# Mutating a minibinder against a Xenorhabdus tail fiber protein

This site on the Xenorhabdus tail fiber protein poses a mixed chemical problem. Aromatic and aliphatic side chains lie beside charged loops and exposed backbone, so a binder must cover greasy surface without stranding polar groups.

Target sequence: MTITYKELRERKIKLDEKRIENMNRVREEALALIDKYTESLQLENESWDDYQGNQNSYVTTGILYDDGTFRKCDINSVTIDDYSTISFFISTVIDDSPRGGSFIPVGVTLWIGDDDRTHVRIGEDSDGIKVINNNWDRVCFRLKDKVFIGISKTELTY

Starting binder, 82 residues in three helices: SNKDIFKEELKIIYKLIKKSKKIFRKRKFSVYDLSVIANAVHKANLWQDVEDKNLAKDWSPFVKDGAKLIKKQRRLLKKLKQ

Here is the predicted structure of the unmutated complex.
């Protein structure tokens, strides 16, 4: 075996390039997740009108802080960590009446694994879900399940 | 009727205010605790400008509690500078 220093250095350079590529890819995959989730609810192109006449989205993204503050933010402004992992909350409106807007935020952690596939962890789940062949069904089902649990646990209903 | 809908919405607001007060006493918050607080702030802001003279007396105690919650949340946000 004749591995040279040049070959070791080239390997490091390729790994660095792959990490940068994965950082760009996690943002694209997070946007795809949001679109597929919205589509799975049959809410693409849907909005609800509040009492002030504003049109509001059913699905938004943001950060839920440890003091209970929820701040809506664009996925492009969310920080990607040193391991090419993006973490954010998807908020689903559960009351679209004019003075409604009650919502359930669900945590999402998304990364590109060593298998070059997208992995998504929903809420406090211990394991991630692999996205295979652009099939987001398992992710969408788990998100909906977390929303149902959230409705029950928060008692946002009458 | 609209009056009945108003009363039911205020029950949700009062429930959220009560739960939020309980949660603020904890040292550690679950995601569901945080969701309750976030929704309580949302509801308090949404209803702070309601003017319905026919229902004002029935709703005044709940509006006053909502205003206290808004003030508490605003103080917490200032401390966090976010």
């Amino acid at each position: 075996m004749t591995i040279t220093y040049k070959e070791l250095r080239e390997r490091k350079i390729k790994l660095d390039e792959k990490r940068i590529e994965n950082m760009n890819r996690v943002r694209e995959e997070a946007l795809a997740l949001i679109d597929k989730y919205t589509e799975s609810l049959q809410l693409e192109n849907e909005s609800w009108d509040d009492y002030q006449g504003n049109q509001n989205s059913y699905v938004t993204t943001g950060i839920l802080y440890d003091d209970g503050t929820f701040r809506k933010c664009d996925i492009n402004s969310v920080t990607i960590d040193d391991y090419s992992t993006i973490s954010f909350f998807i908020s689903t409106v559960i009351d679209d009446s004019p003075r409604g807007g009650s919502f359930i935020p669900v945590g999402v952690t998304l990364w590109i694994g060593d298998d070059d596939r997208t992995h998504v962890r929903i809420g406090e789940d211990s394991d991630g879900i692999k996205v295979i062949n652009n099939n987001w069904d398992r992710v969408c089902f788990r998100l909906k399940d977390k929303v149902f649990i959230g409705i029950s646990k928060t008692e946002l209903t009458y | 009727s609209n009056k009945d809908i108003f009363k039911e919405e205020l029950k949700i607001i009062y429930k959220l205010i009560k739960k939020s007060k309980k949660i603020f006493r904890k040292r550690k918050f679950s995601v569901y605790d945080l969701s309750v607080i976030a929704n309580a702030v949302h509801k308090a802001n949404l209803w702070q400008d309601v003017e319905d003279k026919n229902l004002a007396k029935d709703w005044s105690p709940f509006v006053k509690d909502g205003a206290k919650l808004i003030k508490k949340q605003r103080r917490l946000l200032k401390k966090l500078k976010q």

All structures and binding outcomes here are computed predictions, untested by experiment. Each candidate mutates the template, meaning the best binder so far. The first template meets the target mainly through helix 2.

## 1. S35V+H42T

The S35V+H42T change is predicted to hurt binding severely. On the template's helix 2, Ser35 rests against target Pro105, and His42 hydrogen-bonds to the backbone of target Gly100 and Gly101. The candidate has no reliable pose. Both new residues are β-branched and less suited to a helix, but neither can be blamed individually.

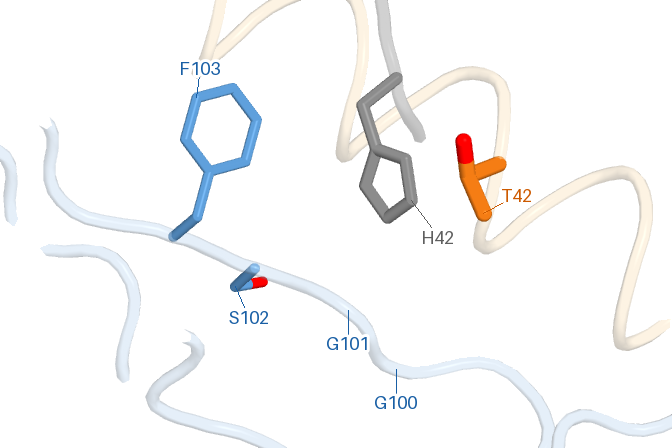
H42T laid onto the template's pose, with the old side chain gray, the new one orange, and target Gly100, Gly101, Ser102 and Phe103 blue. Here and below, any dashes link polar atoms that lie close in one sampled model; the text goes by what most predictions agree on, which may be fewer bonds.

## 2. Y32Q+L46Y

Predicted binding under Y32Q+L46Y is greatly impaired. Binder Tyr32 lies against Ile149, Gly150 and Lys153 of a target helix, while Leu46, further along helix 2, touches target Tyr51 and Arg99. The mutant cannot be placed with confidence. Lost aromatic surface at 32, added bulk at 46, or both could be responsible.

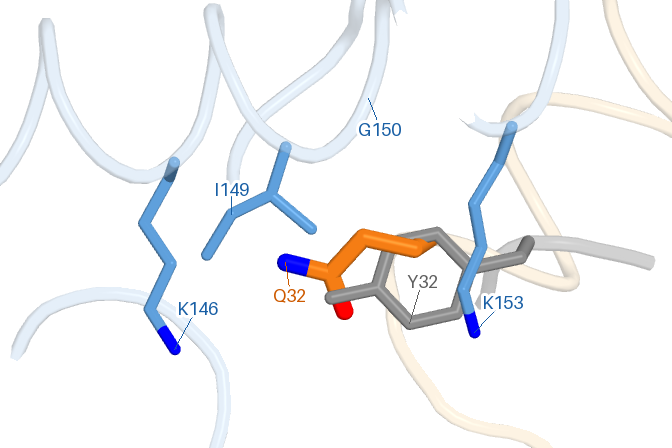
Y32Q beside target Lys146, Ile149, Gly150 and Lys153.

## 3. L34W

If we introduce L34W, we expect looser binding. Leu34, early in binder helix 2, fits against target Leu64, Asp66 and Gly68. Tryptophan yields no dependable pose; its rigid rings may be too bulky for this partly acidic turn.

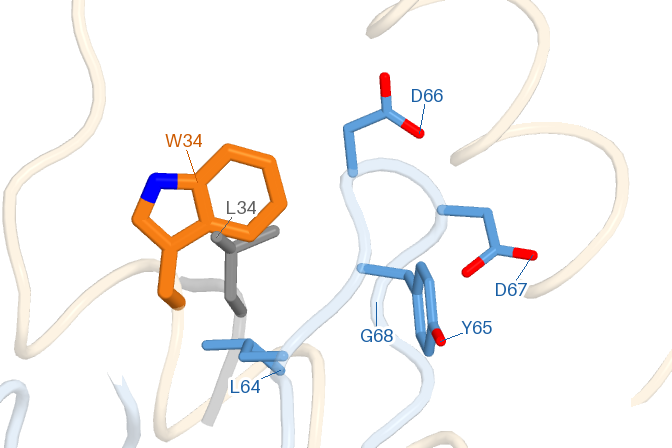
L34W beside the target segment from Leu64 to Gly68.

## 4. L16Y+N39E

Once L16Y+N39E is introduced, the modelled interaction weakens sharply. Binder Leu16, on helix 1, and Asn39, on helix 2, both touch target Leu156, and Asn39 also hydrogen-bonds to the backbone of target Phe103. The new pose is uncertain. Glutamate adds charge and cannot donate a hydrogen bond as asparagine can, though the larger tyrosine may also contribute.

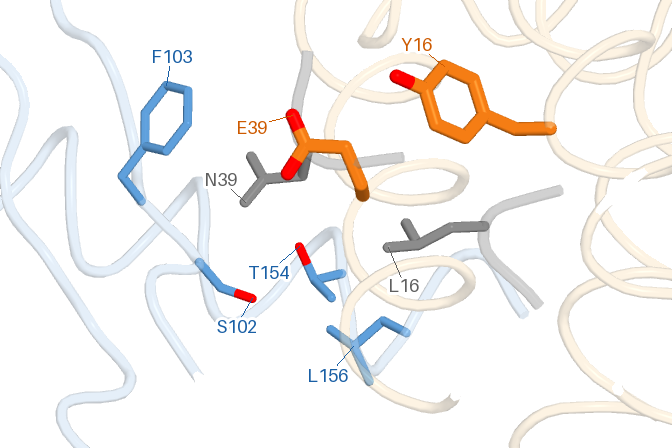
N39E and L16Y with target Ser102, Phe103, Thr154 and Leu156.

## 5. E9N+H42Q

The mutant E9N+H42Q is classed by prediction as strongly affinity-reducing. On binder helix 1, Glu9 touches target Tyr158 and sits near the like charge of target Asp95, while binder His42 bonds to the target's glycine loop. No trustworthy pose emerges. Any relief of charge repulsion is apparently outweighed, but the cost could arise at either position.

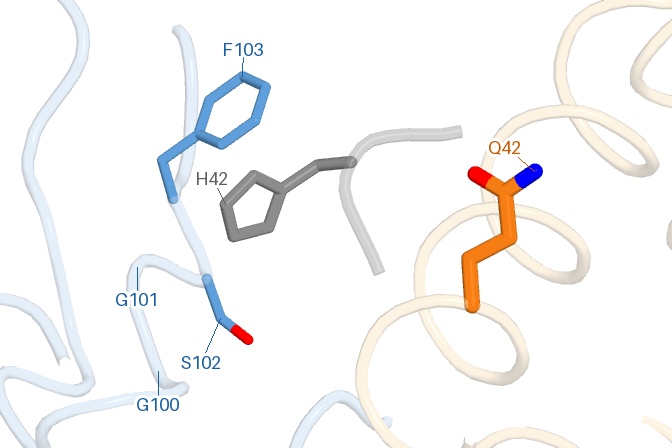
H42Q laid onto the template's pose, with target Gly100 through Phe103.

## 6. L34Y

L34Y probably impairs binding, according to the prediction. Tyrosine replaces the binder leucine that meets target Leu64, Asp66 and Gly68, and the complex again lacks a well-defined arrangement. Together with tryptophan, this suggests that a large ring suits the spot poorly, even with a polar hydroxyl.

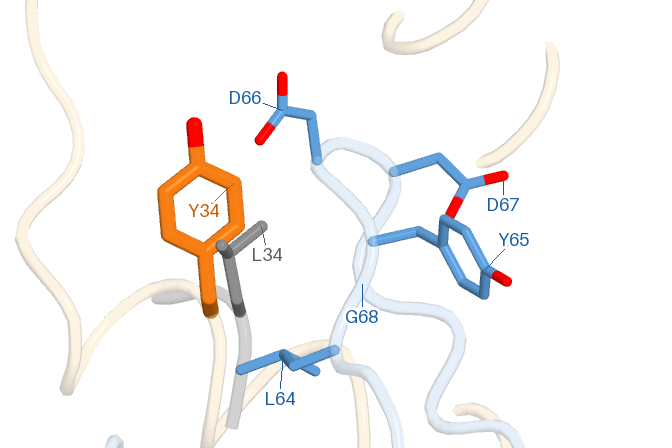
L34Y beside target Leu64, Tyr65, Asp66, Asp67 and Gly68.

## 7. E9V+N39A

The E9V+N39A change hurts computed binding badly. Valine replaces binder Glu9 beside target Tyr158, and alanine removes the amide that links binder Asn39 to the backbone of target Phe103. No credible pose remains. Both candidates that replace Asn39 fare poorly, hinting that it matters, although each carries a second mutation.

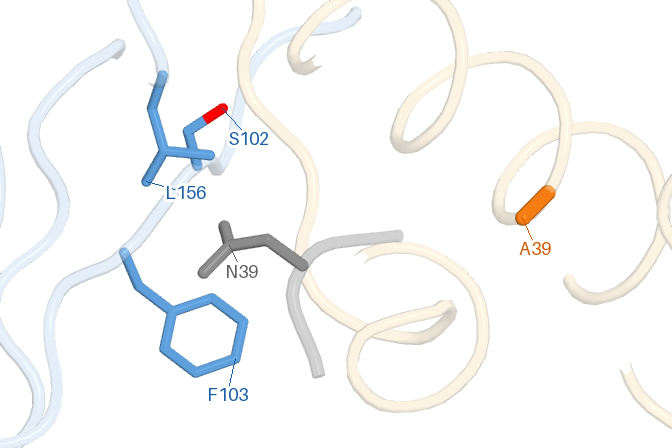
N39A laid onto the template's pose, with target Ser102, Phe103 and Leu156.

## 8. L34K

Predicted binding under L34K is improved. Binder Lys34 keeps leucine's contacts with target Leu64, Asp66 and Gly68 and adds a salt bridge to Asp66. Its slender chain plausibly fits where rings do not, while delivering a complementary charge. Elsewhere, binder Glu9 pairs with target Arg99, and binder Asp49 reaches target Tyr51. This candidate becomes the template.

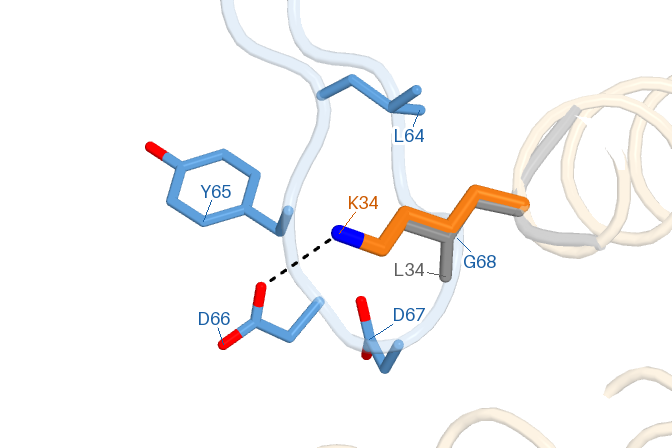
L34K beside the target segment from Leu64 to Gly68.

## 9. H42Q

If we introduce H42Q alone, the prediction is looser binding. In this template, binder His42 bonds to the backbone of target Gly100 and touches Gly101; glutamine instead bonds to target Gly101 and touches Phe103. Binder Lys43 picks up the Gly100 bond, but binder Lys19, Leu46 and Asp49 lose links to target Thr154, Arg99 and Tyr51, respectively. Histidine may seat this particular pose better, and it stays.

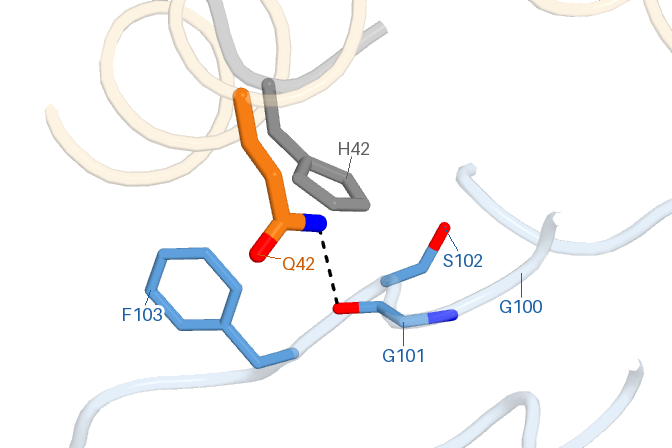
H42Q with target Gly100, Gly101, Ser102 and Phe103.

## 10. F24M

Once F24M is introduced, the computed interaction weakens. Neither side chain at this helix 1 position contacts the target consistently. Even so, binder Leu46 loses its backbone hydrogen bond to target Arg99, and binder Asp49 leaves target Tyr51. The effect is presumably indirect, perhaps through packing within the binder.

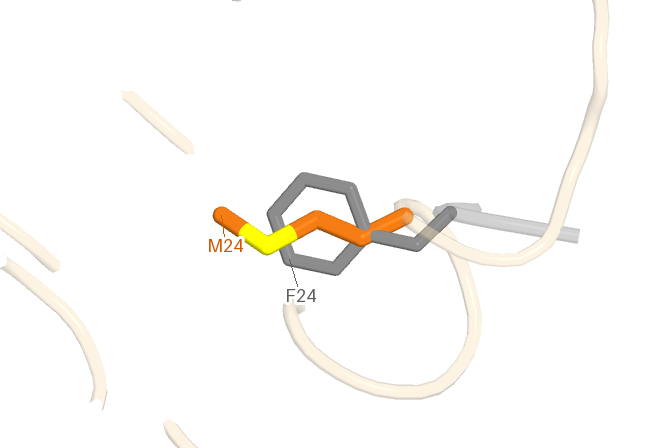
F24M, with no target residue near enough to draw.

## 11. E8Q

The mutant E8Q is predicted to be affinity-neutral. On binder helix 1, Glu8 has no lasting target contact in this template, whereas Gln8 touches target Tyr158. Binder Asp49 also gains a hydrogen bond to target Gln52. These additions bring no clear benefit, and the mutation is not kept.

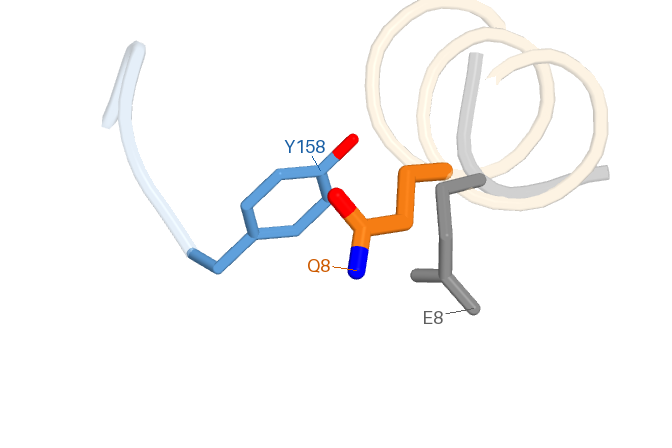
E8Q beside target Tyr158.

## 12. E51L

E51L probably makes no difference to modelled binding. Position 51 on binder helix 2 holds no steady contact with either side chain. Binder Val50 takes over from Asp49 against target Tyr51, while binder Glu9 and Leu46 lose their bonds to target Arg99. Similar losses accompany a worse result in candidate 10, so they alone do not explain the outcomes. The template stands.

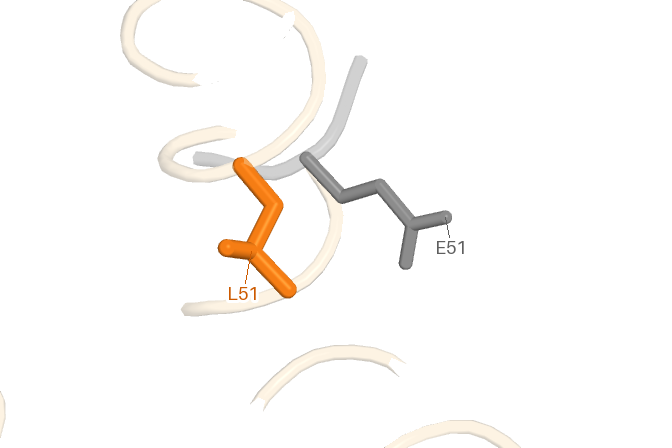
E51L, with no target residue within drawing range.

## 13. S35R

The S35R change is expected to hurt binding greatly. The binder's small Ser35 sits directly against Pro105 on a target strand, and arginine leaves no convincing pose. There is probably too little room here for a long, charged side chain.

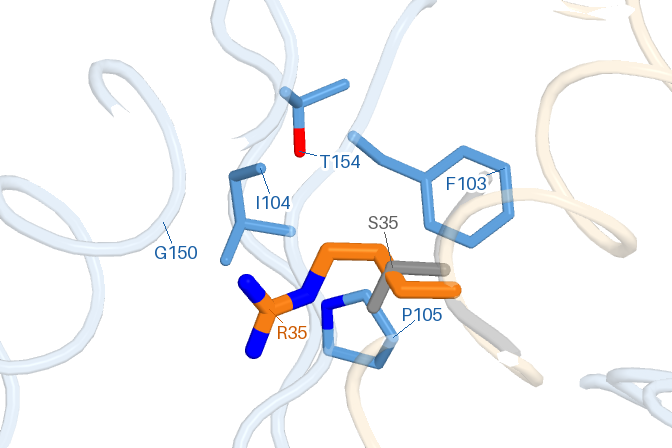
S35R among target Phe103, Ile104, Pro105, Gly150 and Thr154.

## 14. F24M+V41T

Predicted binding under F24M+V41T is greatly improved. The pose shifts, and binder Met24 meets target Asp67, where Phe24 had no stable contact. Binder Lys21 and Arg25 also reach Asp67, and Lys21 hydrogen-bonds to target Thr69. In exchange, binder Phe6 and Glu9 release target Arg99, and binder Lys19 releases target Thr154.

Position 41 on helix 2 makes no persistent target contact as valine or threonine. Yet F24M alone is unfavorable on the same template, so V41T matters, possibly by altering how the helices settle. Whether it would suffice alone is untested. Both mutations enter the template.

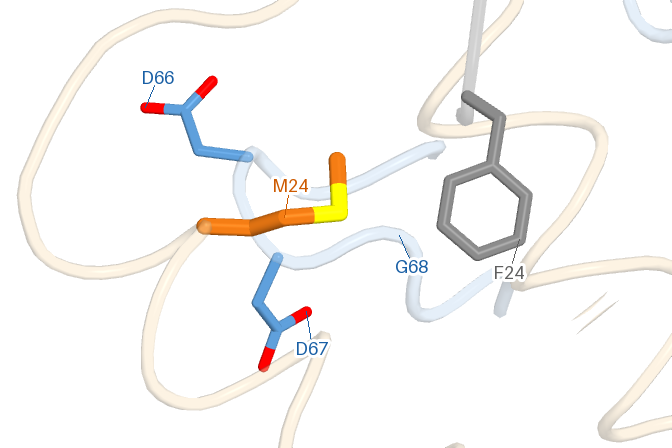
F24M near target Asp66, Asp67 and Gly68, with the old binder laid onto the new pose.

## 15. L46F+P61G

If we introduce L46F+P61G, we expect steady binding. Binder Phe46 retains leucine's contacts with target Asp50 and Gln52 and adds Tyr51, while glycine on helix 3 only grazes target Arg99, which Pro61 leans against. Binder Lys53 replaces Asp49 as a partner of target Gln52, and binder His42 loses its packing against target Gly101. Gains and losses may cancel, and neither mutation is kept.

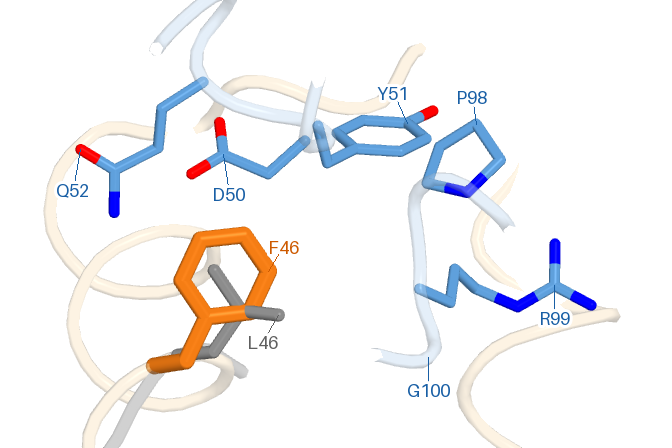
L46F between target Asp50 to Gln52 and Pro98 to Gly100.

## 16. K34Q+K43G

Once K34Q+K43G is introduced, the predicted interaction persists essentially unaltered. Binder Gln34 still meets target Leu64, Asp66 and Gly68, but without the salt bridge. Glycine gives up binder Lys43's hydrogen bond and contact with target Ser102. Both links seem dispensable in this pose, so a flexible, polar-tipped chain at 34 may matter more than charge. The template keeps both lysines.

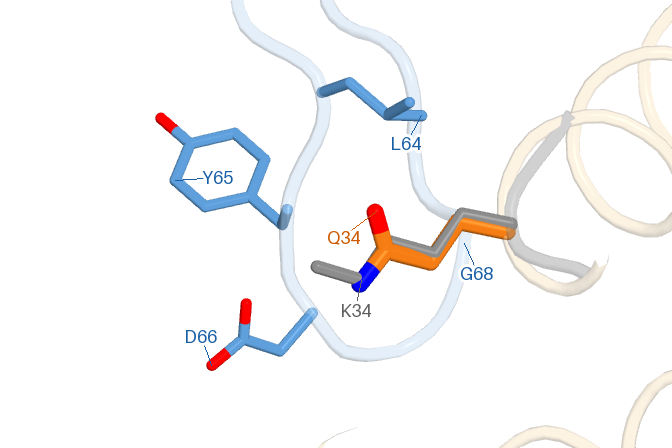
K34Q beside target Leu64, Tyr65, Asp66 and Gly68.

## 17. R25D

The mutant R25D is computed to be affinity-neutral. Arg25 on binder helix 1 forms a salt bridge with target Asp67, which the shorter aspartate scarcely reaches. The pair may be exposed to water, where it would contribute little and like charges could keep apart. Arg25 is retained.

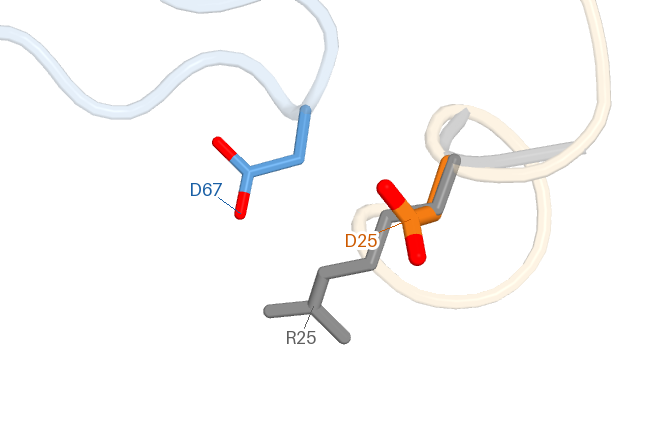
R25D beside target Asp67.

## 18. E9D+H42Q

E9D+H42Q probably leaves predicted binding as it is. Binder position 9 has no regular target partner before or after. Binder Gln42 stays against target Phe103 but loses histidine's contact and hydrogen bond with Gly101. Binder Leu46 gains target Arg99, and binder Asp49 loses its bond to target Gln52. Set against candidate 9, this suggests that histidine's value depends on the pose, although E9D complicates the comparison. The template is unchanged.

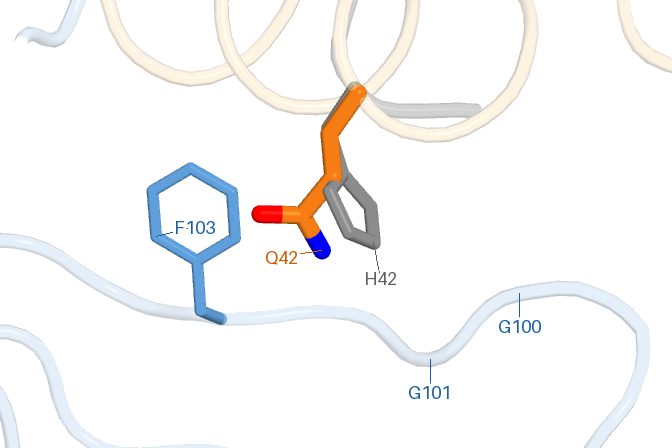
H42Q with target Gly100, Gly101 and Phe103.

## 19. D49R+K53N

The D49R+K53N change hurts modelled binding severely. Late in binder helix 2, Asp49 touches and hydrogen-bonds to target Gln52, while Lys53 has no fixed partner. Neither replacement engages the target steadily. The pose shifts, separating binder Leu55 from target Tyr51 and breaking the bonds from binder Asp33 and Arg75 to target Tyr158. Candidates 15 and 18 tolerate losing the Asp49 bond, so arginine's bulk or charge, or the change at 53, is a likelier cause. Neither mutation is kept.

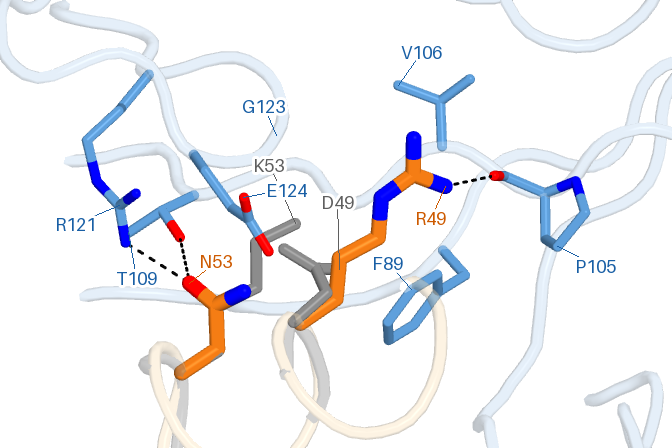
D49R and K53N, with the old binder laid onto the new pose and target residues including Phe89, Pro105, Arg121 and Glu124.

## What the target asks of a binder

The best design is candidate 14, which carries F24M+L34K+V41T. It is predicted to bind far better than the start, and its interface is modelled with confidence.

Final sequence: SNKDIFKEELKIIYKLIKKSKKIMRKRKFSVYDKSVIANATHKANLWQDVEDKNLAKDWSPFVKDGAKLIKKQRRLLKKLKQ

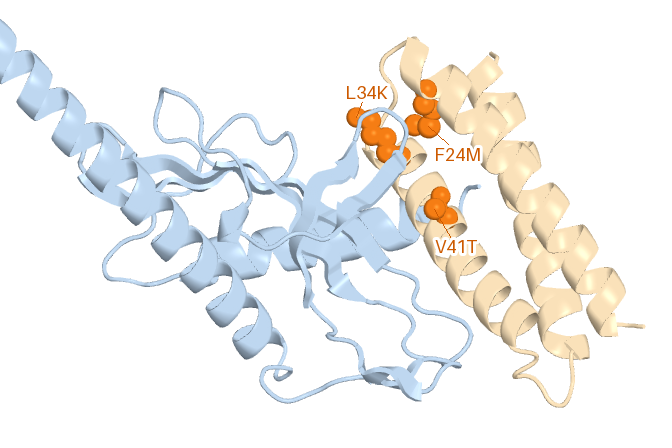
The final complex, with the target pale blue, the binder pale orange and the side chains from F24M+L34K+V41T as orange spheres.

The predictions favor an interface built around binder helix 2. Position 35 appears to need a small side chain against target Pro105. Position 34 suits a flexible chain with a polar tip beside target Asp66: lysine improves on leucine, and glutamine is tolerated in the final pose. Binder Asn39 and His42 hydrogen-bond to the target backbone at Phe103 and Gly101, with histidine the safer choice across poses. Asn39, the aromatic Tyr32 against the target helix and Asp49 beside target Gln52 all look worth keeping, though that evidence comes from paired mutations. At binder position 46, leucine or phenylalanine can lie against the target's Asp50 to Gln52 stretch.

Around this core, the predictions favor binder Met24 together with Thr41. In that pose, helix 1 meets target Asp67, and helix 3 reaches target Arg99 and Tyr158. Binder Arg25 and Lys43 appear replaceable despite their polar bonds.

The predictions disfavor large aromatics at 34, arginine at 35, F24M without V41T, and D49R+K53N. They also reward attention to the whole pose, since a residue with no steady target contact can matter more than a visible salt bridge.